# Shaping a minibinder against a Gcp-like protein

The target is a Gcp-like domain-containing protein from unclassified Bdellovibrionales, possibly a single domain of it: MTWLYTDTTNHVVLGILSEKFEWIEYIEIFNQKSTADLHFLINEILQKHKLNFTKLDGYLFAAGPGSYTGMRVSEGIAQVLEWQNINVYSFYHYEIPKIIGDSSGVWFSEAFKGEYFLFNCETDEIELVSKEIFVKRINDLEINAFTHFKNDYTDSLIKFPSKVILTGEKVKSTPQKIFSHIVSRKKRVEPLYYRSEDKEFIPAKK

The starting design is a 71-residue minibinder: MTLEEIKEKVKKLTPEEREEVKKEASETFEKIYGKYAGSDKPYEDYTPEEKKELEEANMFEIALIDEENDQ

Here is the predicted structure of the unmutated complex.
């Protein structure tokens, strides 16, 4: 049996995984997204492989951190599939370093409105930081730095961007290790979107 | 409508009616998500009516995918 995979946190990633979690197909689509596009794209990939939702072992999706509108579409599909008793599991991008054997790294991404998301793989602490703090923190780092997708803007801020490990490439290259972990633990998480706690804070003084 | 009601309705639709349902679902997604495409409004802040419309549209799309791909 097979699994449908989606990641709509930034652009659209679609895939079909075998029962052994090997890619039968893996596609990245960099189009202007709408919610109608995801259902259409899912129908196309399922039809190509002579599948429908009842023939799948289940649905796997990235729950963030990322774009709210994209992730809400995936979550909406997931909730309906759960009502049909289809297995649905999800994960956060920043969980990947531990799964692949690096429990000490820092996972980062550019968040909305000039903030930077940092996840400490050792402590499980999440921070949203300014550009200045991000630059200092990442460039002083003596352990591995991770991000999910290549981003030319954050690369321009980082002293050695080629040393940043792409967790999105790990999903593509080592799917069995990642998805066997997710499925065996029956991971299902709430969507995590970027939201600045500082939206209501406007420093007035100086 | 419930998911069970939607599944039964989808099975009875003609091909032309199925295309109209897909169009209505797409219009619902464009209406609700397109309205907020430039904002960071979380799902919990959508109105109960918007949430219900989105859930039904998803149920129709998924039921149609299953029916159309069930050879």
């Amino acid at each position: 049996m097979t699994w449908l995979y989606t990641d709509t946190t930034n652009h659209v990633v679609l895939g079909i995984l075998s029962e052994k979690f090997e890619w039968i197909e893996y596609i990245e689509i960099f189009n202007q997204k709408s919610t109608a596009d995801l259902h259409f794209l899912i129908n196309e990939i399922l039809q190509k492989h002579k599948l429908n939702f009842t023939k799948l072992d289940g649905y796997l999706f990235a729950a963030g951190p990322g774009s709210y509108t994209g992730m809400r579409v995936s979550e909406g599909i997931a909730q309906v599939l759960e009502w049909q008793n289809i297995n649905v599991y999800s994960f956060y991008h920043y969980e990947i370093p531990k799964i692949i054997g690096d429990s000490s790294g820092v996972w980062f991404s550019e968040a909305f409105k000039g903030e930077y998301f940092l996840f400490n793989c050792e402590t499980d602490e999440i921070e949203l930081v300014s550009k200045e703090i991000f630059v200092k923190r990442i460039n002083d780092l003596e352990i591995n730095a991770f991000t999910h997708f290549k981003n030319d803007y954050t690369d321009s801020l980082i002293k050695f961007p080629s040393k940043v490990i792409l967790t999105g490439e790990k999903v593509k290259s080592t799917p069995q290790k990642i998805f066997s972990h997710i499925v065996s633990r029956k991971k299902r998480v709430e969507p995590l979107y970027y939201r600045s706690e500082d939206k209501e804070f406007i420093p007035a003084k100086k | 409508m419930t998911l069970e009601e939607i599944k039964e309705k989808v099975k009875k639709l003609t091909p032309e009616e199925r295309e109209e349902v897909k169009k209505e679902a797409s219009e619902t997604f464009e209406k609700i998500y397109g309205k907020y495409a430039g904002s960071d409004k979380p799902y919990e802040d959508y109105t109960p009516e918007e949430k219900k419309e989105l859930e039904e549209a998803n149920m129709f799309e998924i039921a149609l995918i299953d029916e159309e791909n069930d050879q």

The site is mostly helical. Binder helix 3 lays M59, I62 and I65 across a hydrophobic patch formed by target F53, I77, V80, L81 and W83, and hydrogen-bonds to target H39, N43 and N52. Binder helix 2 reaches target H39, R72 and V73, the following loop meets target Y68, and helix 1 touches target W83 and Q84.

All structures and binding outcomes here are predictions from modeled complexes, not measurements. Each candidate changes the running best binder, initially the starting design.

## 1. N58->D

Benchmarked against the running best, the N58->D variant ranks higher for predicted binding. Both side chains hydrogen-bond to target H39 and rest against target G76, so the carboxylate may simply be a better partner for the histidine. Elsewhere, binder K7 gains a hydrogen bond to target Q84, while the binder loop lets go of target R195. D58 is carried forward.

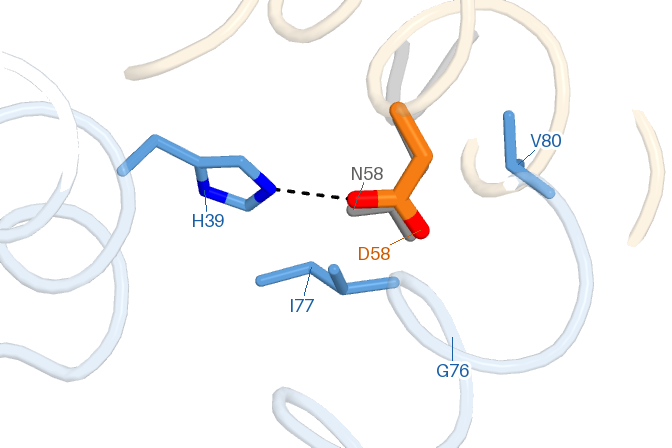
N58->D, with the old side chain in gray, the new one in orange, and target H39, G76, I77 and V80 in blue. Only one of the repeated predictions is pictured each time, with dashes for its possible hydrogen bonds; some don't hold up in repeat predictions, and the text doesn't count them.

## 2. E30->H + D66->N

The predicted effect of E30->H + D66->N on binding is positive. Binder E30 has no stable contact in the running best, whereas H30 lies against target A36 and hydrogen-bonds to target D37. Replacing an acid near that aspartate plausibly helps. Binder N66 keeps the hydrogen bonds to target N52 and the F53 backbone. Neither change can be credited alone, and both are carried forward.

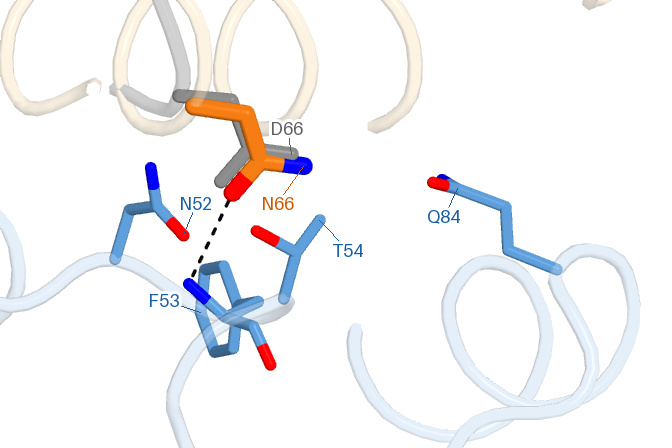
D66->N beside target N52, F53, T54 and Q84.

## 3. S26->L + E68->H

Due to S26->L + E68->H, the modeled interaction is severely undermined. Binder S26 only grazes target D37, as binder E68 does target N43 and Q47. The variant cannot be placed reliably on the target, and such faint contacts do not explain why. Neither change is kept.

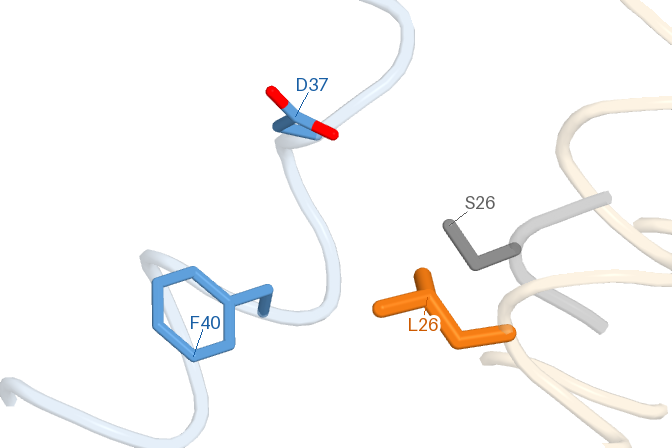
S26->L, overlaid on the earlier pose, near target D37 and F40.

## 4. K41->W + D58->L

Benchmarked against the running best, the K41->W + D58->L variant ranks far lower for predicted binding. Binder W41, like the lysine, hardly reaches the target. L58 meets target G76, I77 and V80 but cannot hydrogen-bond to target H39. That lost bond is a likely cause, although this pair does not separate the two changes. Both are dropped.

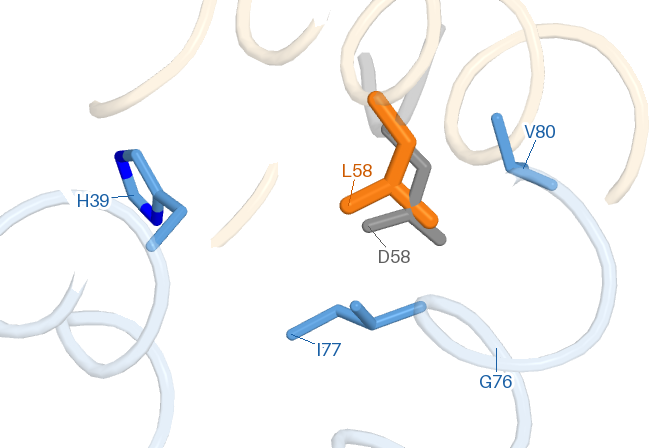
D58->L among target H39, G76, I77 and V80.

## 5. D40->Y + D58->E

The computed effect of D40->Y + D58->E on binding is negative. Binder Y40 keeps target Y68 and trades F112 for Y193, Y194 and R195. Binder E58 retains the bond to target H39 and extends to I77 and V80, perhaps bringing its charge too near nonpolar groups. Binder H30 also loses its bond to target D37. The running best stands.

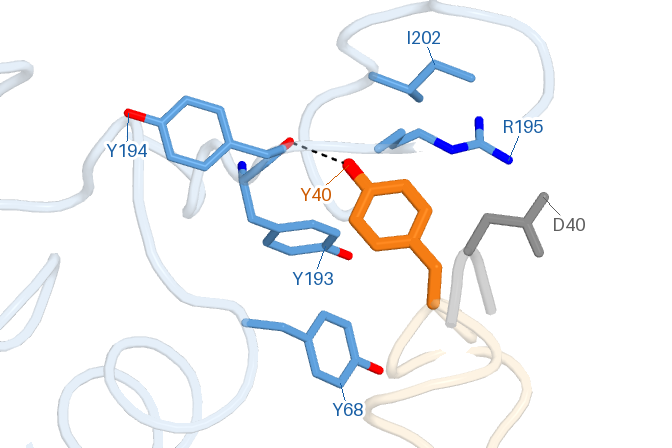
D40->Y near target Y68, Y193, Y194 and R195, with the old binder overlaid on the new pose.

## 6. D70->A

Due to D70->A, the predicted interaction is greatly weakened. Binder D70, near the chain's end, only brushes target N52 and K55, yet the alanine variant has no dependable bound model. Attraction to the lysine may matter, but the contacts do not account for so large a loss. D70 stays.

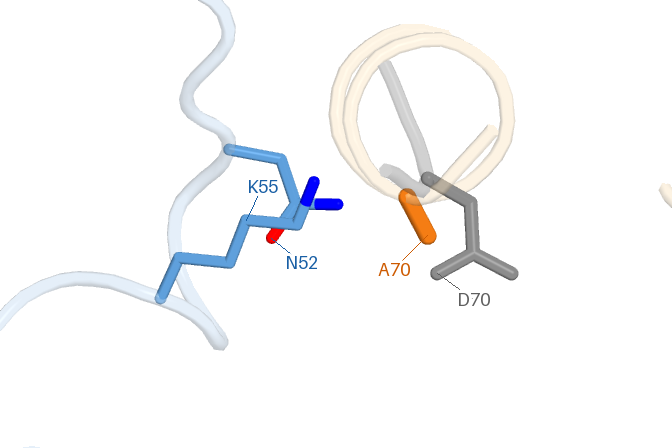
D70->A, overlaid on the earlier pose, beside target N52 and K55.

## 7. K7->I + D40->W

Against the running best, the K7->I + D40->W variant ranks much lower for computed binding. Beforehand, binder K7 touches target Q84, and binder D40 touches target Y68 and F112. Afterward, the binder's placement is uncertain. Tryptophan may crowd the loop, or isoleucine may suit the polar glutamine poorly. Both are discarded.

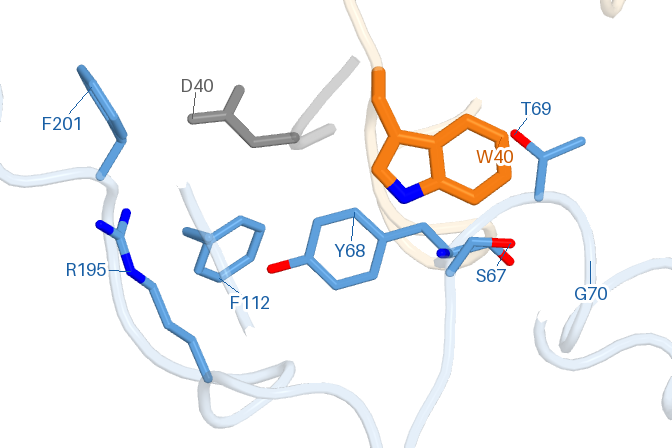
D40->W, overlaid on the earlier pose, with target residues including Y68, T69, F112 and R195.

## 8. D58->L

The predicted effect of D58->L alone on binding is strongly negative. Leucine keeps contact with target G76 and adds V80, but gives up the hydrogen bond to H39. Binder I62 also loses target I77. The leucine is thus sufficient for a large drop like that of candidate 4, suggesting that nonpolar contact cannot replace the polar bond. D58 remains.

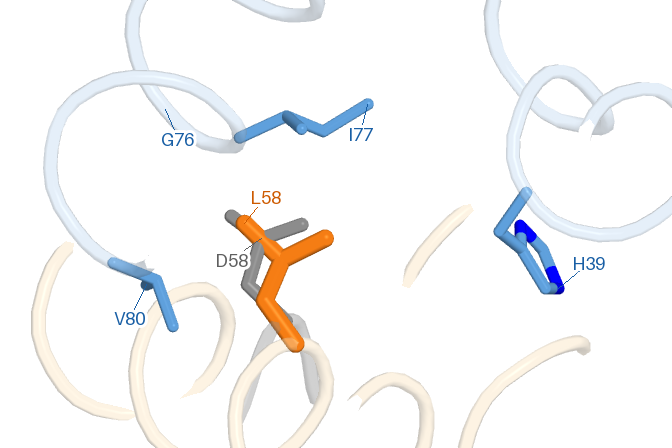
D58->L beside target H39, G76, I77 and V80.

## 9. D58->R

Due to D58->R, the modeled interaction is badly undermined. Arginine lies against target H39, G76 and V80 without the aspartate's hydrogen bond, and the binder shifts on the target. A long, positive side chain appears ill suited to a spot that accommodates a short acid. The change is rejected.

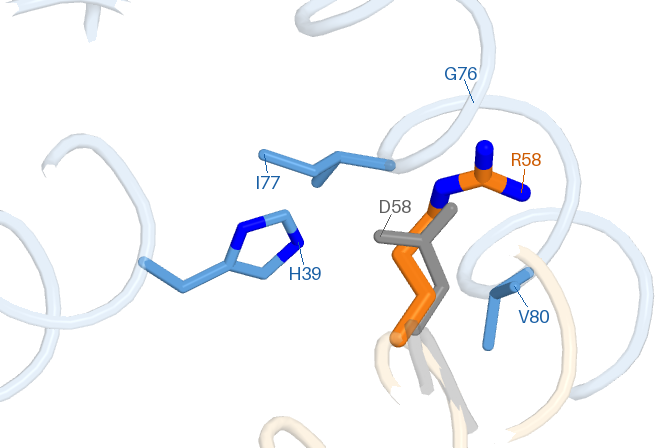
D58->R with target H39, G76, I77 and V80.

## 10. D40->N + E44->P

Benchmarked against the running best, the D40->N + E44->P variant ranks lower for predicted binding. Binder N40 loses target Y68 and scarcely reaches F112. Binder P44 meets target Y68, where the glutamate had no regular partner, while binder Y43 leaves target R72 and settles against Y68. Proline may reshape the loop unfavorably, but its role is not isolated. Neither change is kept.

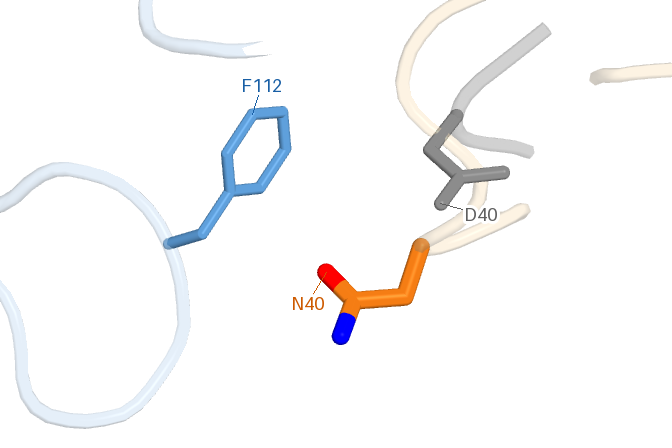
D40->N near target F112, with the old binder overlaid on the new pose.

## 11. D58->N + N66->D

The computed effect of D58->N + N66->D on binding is strongly negative. These reversions preserve the hydrogen bonds at both positions, although binder H30 loses its bond to target D37. H30 alone evidently cannot sustain the earlier gains. The placement of negative charge probably matters, as candidate 1 suggests for position 58, but the share of position 66 is unknown. D58 and N66 stay.

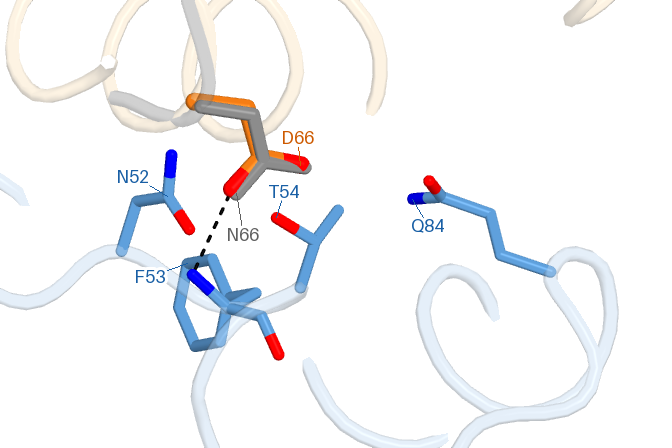
N66->D beside target N52, F53, T54 and Q84.

## 12. I65->R + N66->Q

Due to I65->R + N66->Q, the predicted interaction is sharply weakened. Binder I65 sits against target N43, N52 and F53, and binder N66 bonds to the last two. The variant yields no trustworthy complex. Arginine may force charge against the phenylalanine, and glutamine may overreach the backbone bond. The running best is unchanged.

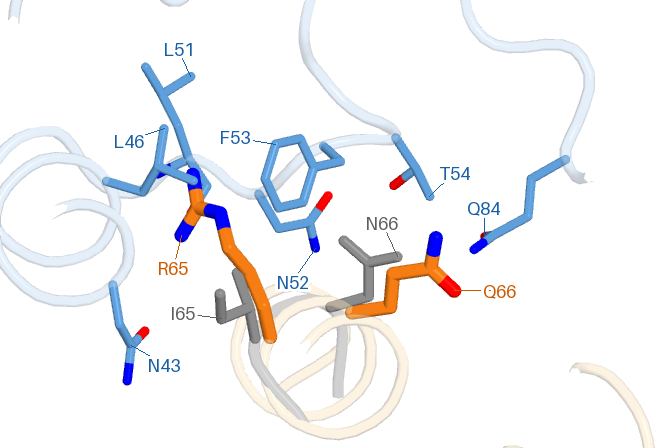
I65->R + N66->Q, overlaid on the earlier pose, near target N43, L46, N52 and F53.

## 13. F29->L + H30->Y

Compared with the running best, the F29->L + H30->Y variant ranks far lower for modeled binding. Binder Y30 keeps the histidine's contacts with target A36 and D37, but L29 only skims target H39, against which F29 rests. Binder helix 1 also loses target Q84. Losing the aromatic ring beside H39 is one plausible cause, and the bulkier tyrosine is another. Both changes are dropped.

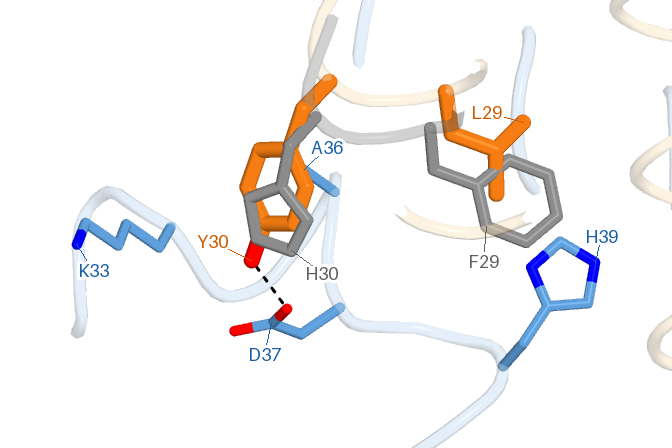
F29->L + H30->Y with target K33, A36, D37 and H39.

## 14. E44->R + M59->K

The predicted effect of E44->R + M59->K on binding is strongly negative. Binder E44 has no persistent contact, while M59 covers target V80 and W83. With no reliable placement for the variant, the reasons are conjectural: lysine would put charge on a hydrophobic surface, and arginine could disturb the loop. Neither is retained.

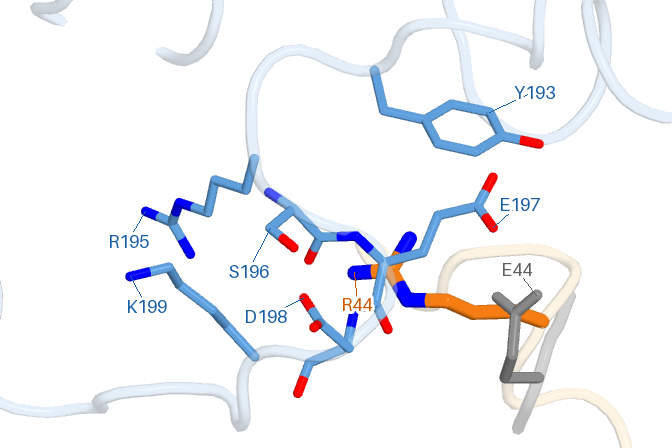
E44->R, overlaid on the earlier pose, near target Y193, R195, E197 and D198.

## 15. K41->A + E44->S

Due to K41->A + E44->S, the predicted interaction is reinforced. Before and after, binder position 41 only grazes target Y68 and position 44 has no lasting contact, so the benefit seems indirect. Binder P42 now meets target Y193, and binder Y43 hydrogen-bonds to target R72 and, through its backbone, to Y193. Some contacts with target Y68 and T69 disappear. Smaller, uncharged side chains may let the loop settle differently. Both changes are kept.

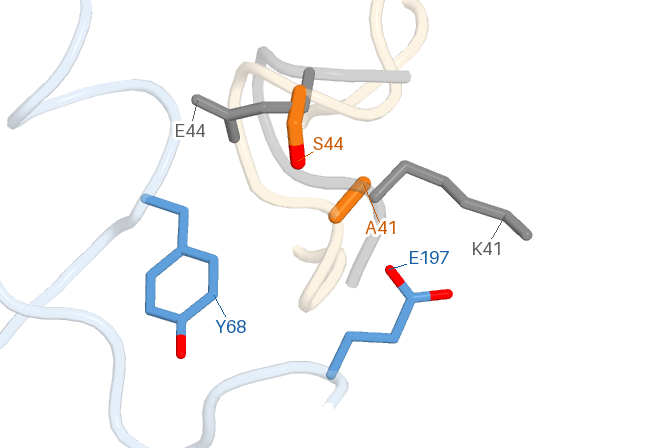
K41->A + E44->S near target Y68 and E197.

## The final design and its lessons

Candidate 15 is the best design overall: MTLEEIKEKVKKLTPEEREEVKKEASETFHKIYGKYAGSDAPYSDYTPEEKKELEEADMFEIALINEENDQ

It carries E30->H + K41->A + E44->S + N58->D + D66->N, ranks far above the start for predicted binding, and has a confidently modeled interface.

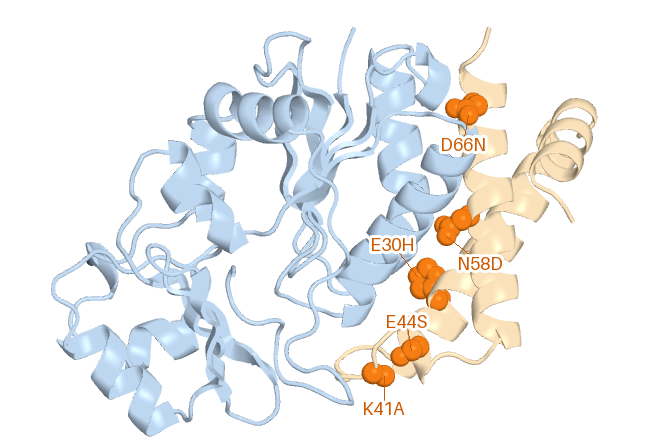
The final complex, with the target in pale blue, the binder in pale orange, and side chains that differ from the start as orange spheres.

The predictions favor a hydrophobic helix face bordered by well-placed polar groups. Binder M59, I62 and I65 cover the patch spanning target F53 to W83, while the amides of binder N66 and N69 bond around target N43, Q47, L51 and F53. The clearest preference is for aspartate at binder position 58, facing target H39. Asparagine fares worse there, and leucine and arginine far worse.

Other preferences rest on paired changes and are less certain. They include binder F29 against target H39, binder H30 toward target D37, binder D40 beside target F112, and small residues at binder positions 41 and 44, with Y43 reaching target R72 and Y193.

The predictions argue against losing the bond to target H39 and, more tentatively, against positive charge at binder positions 59 and 65 or large aromatics at 40. They also favor keeping binder D70, a reminder that a residue with little direct contact is not necessarily free to change.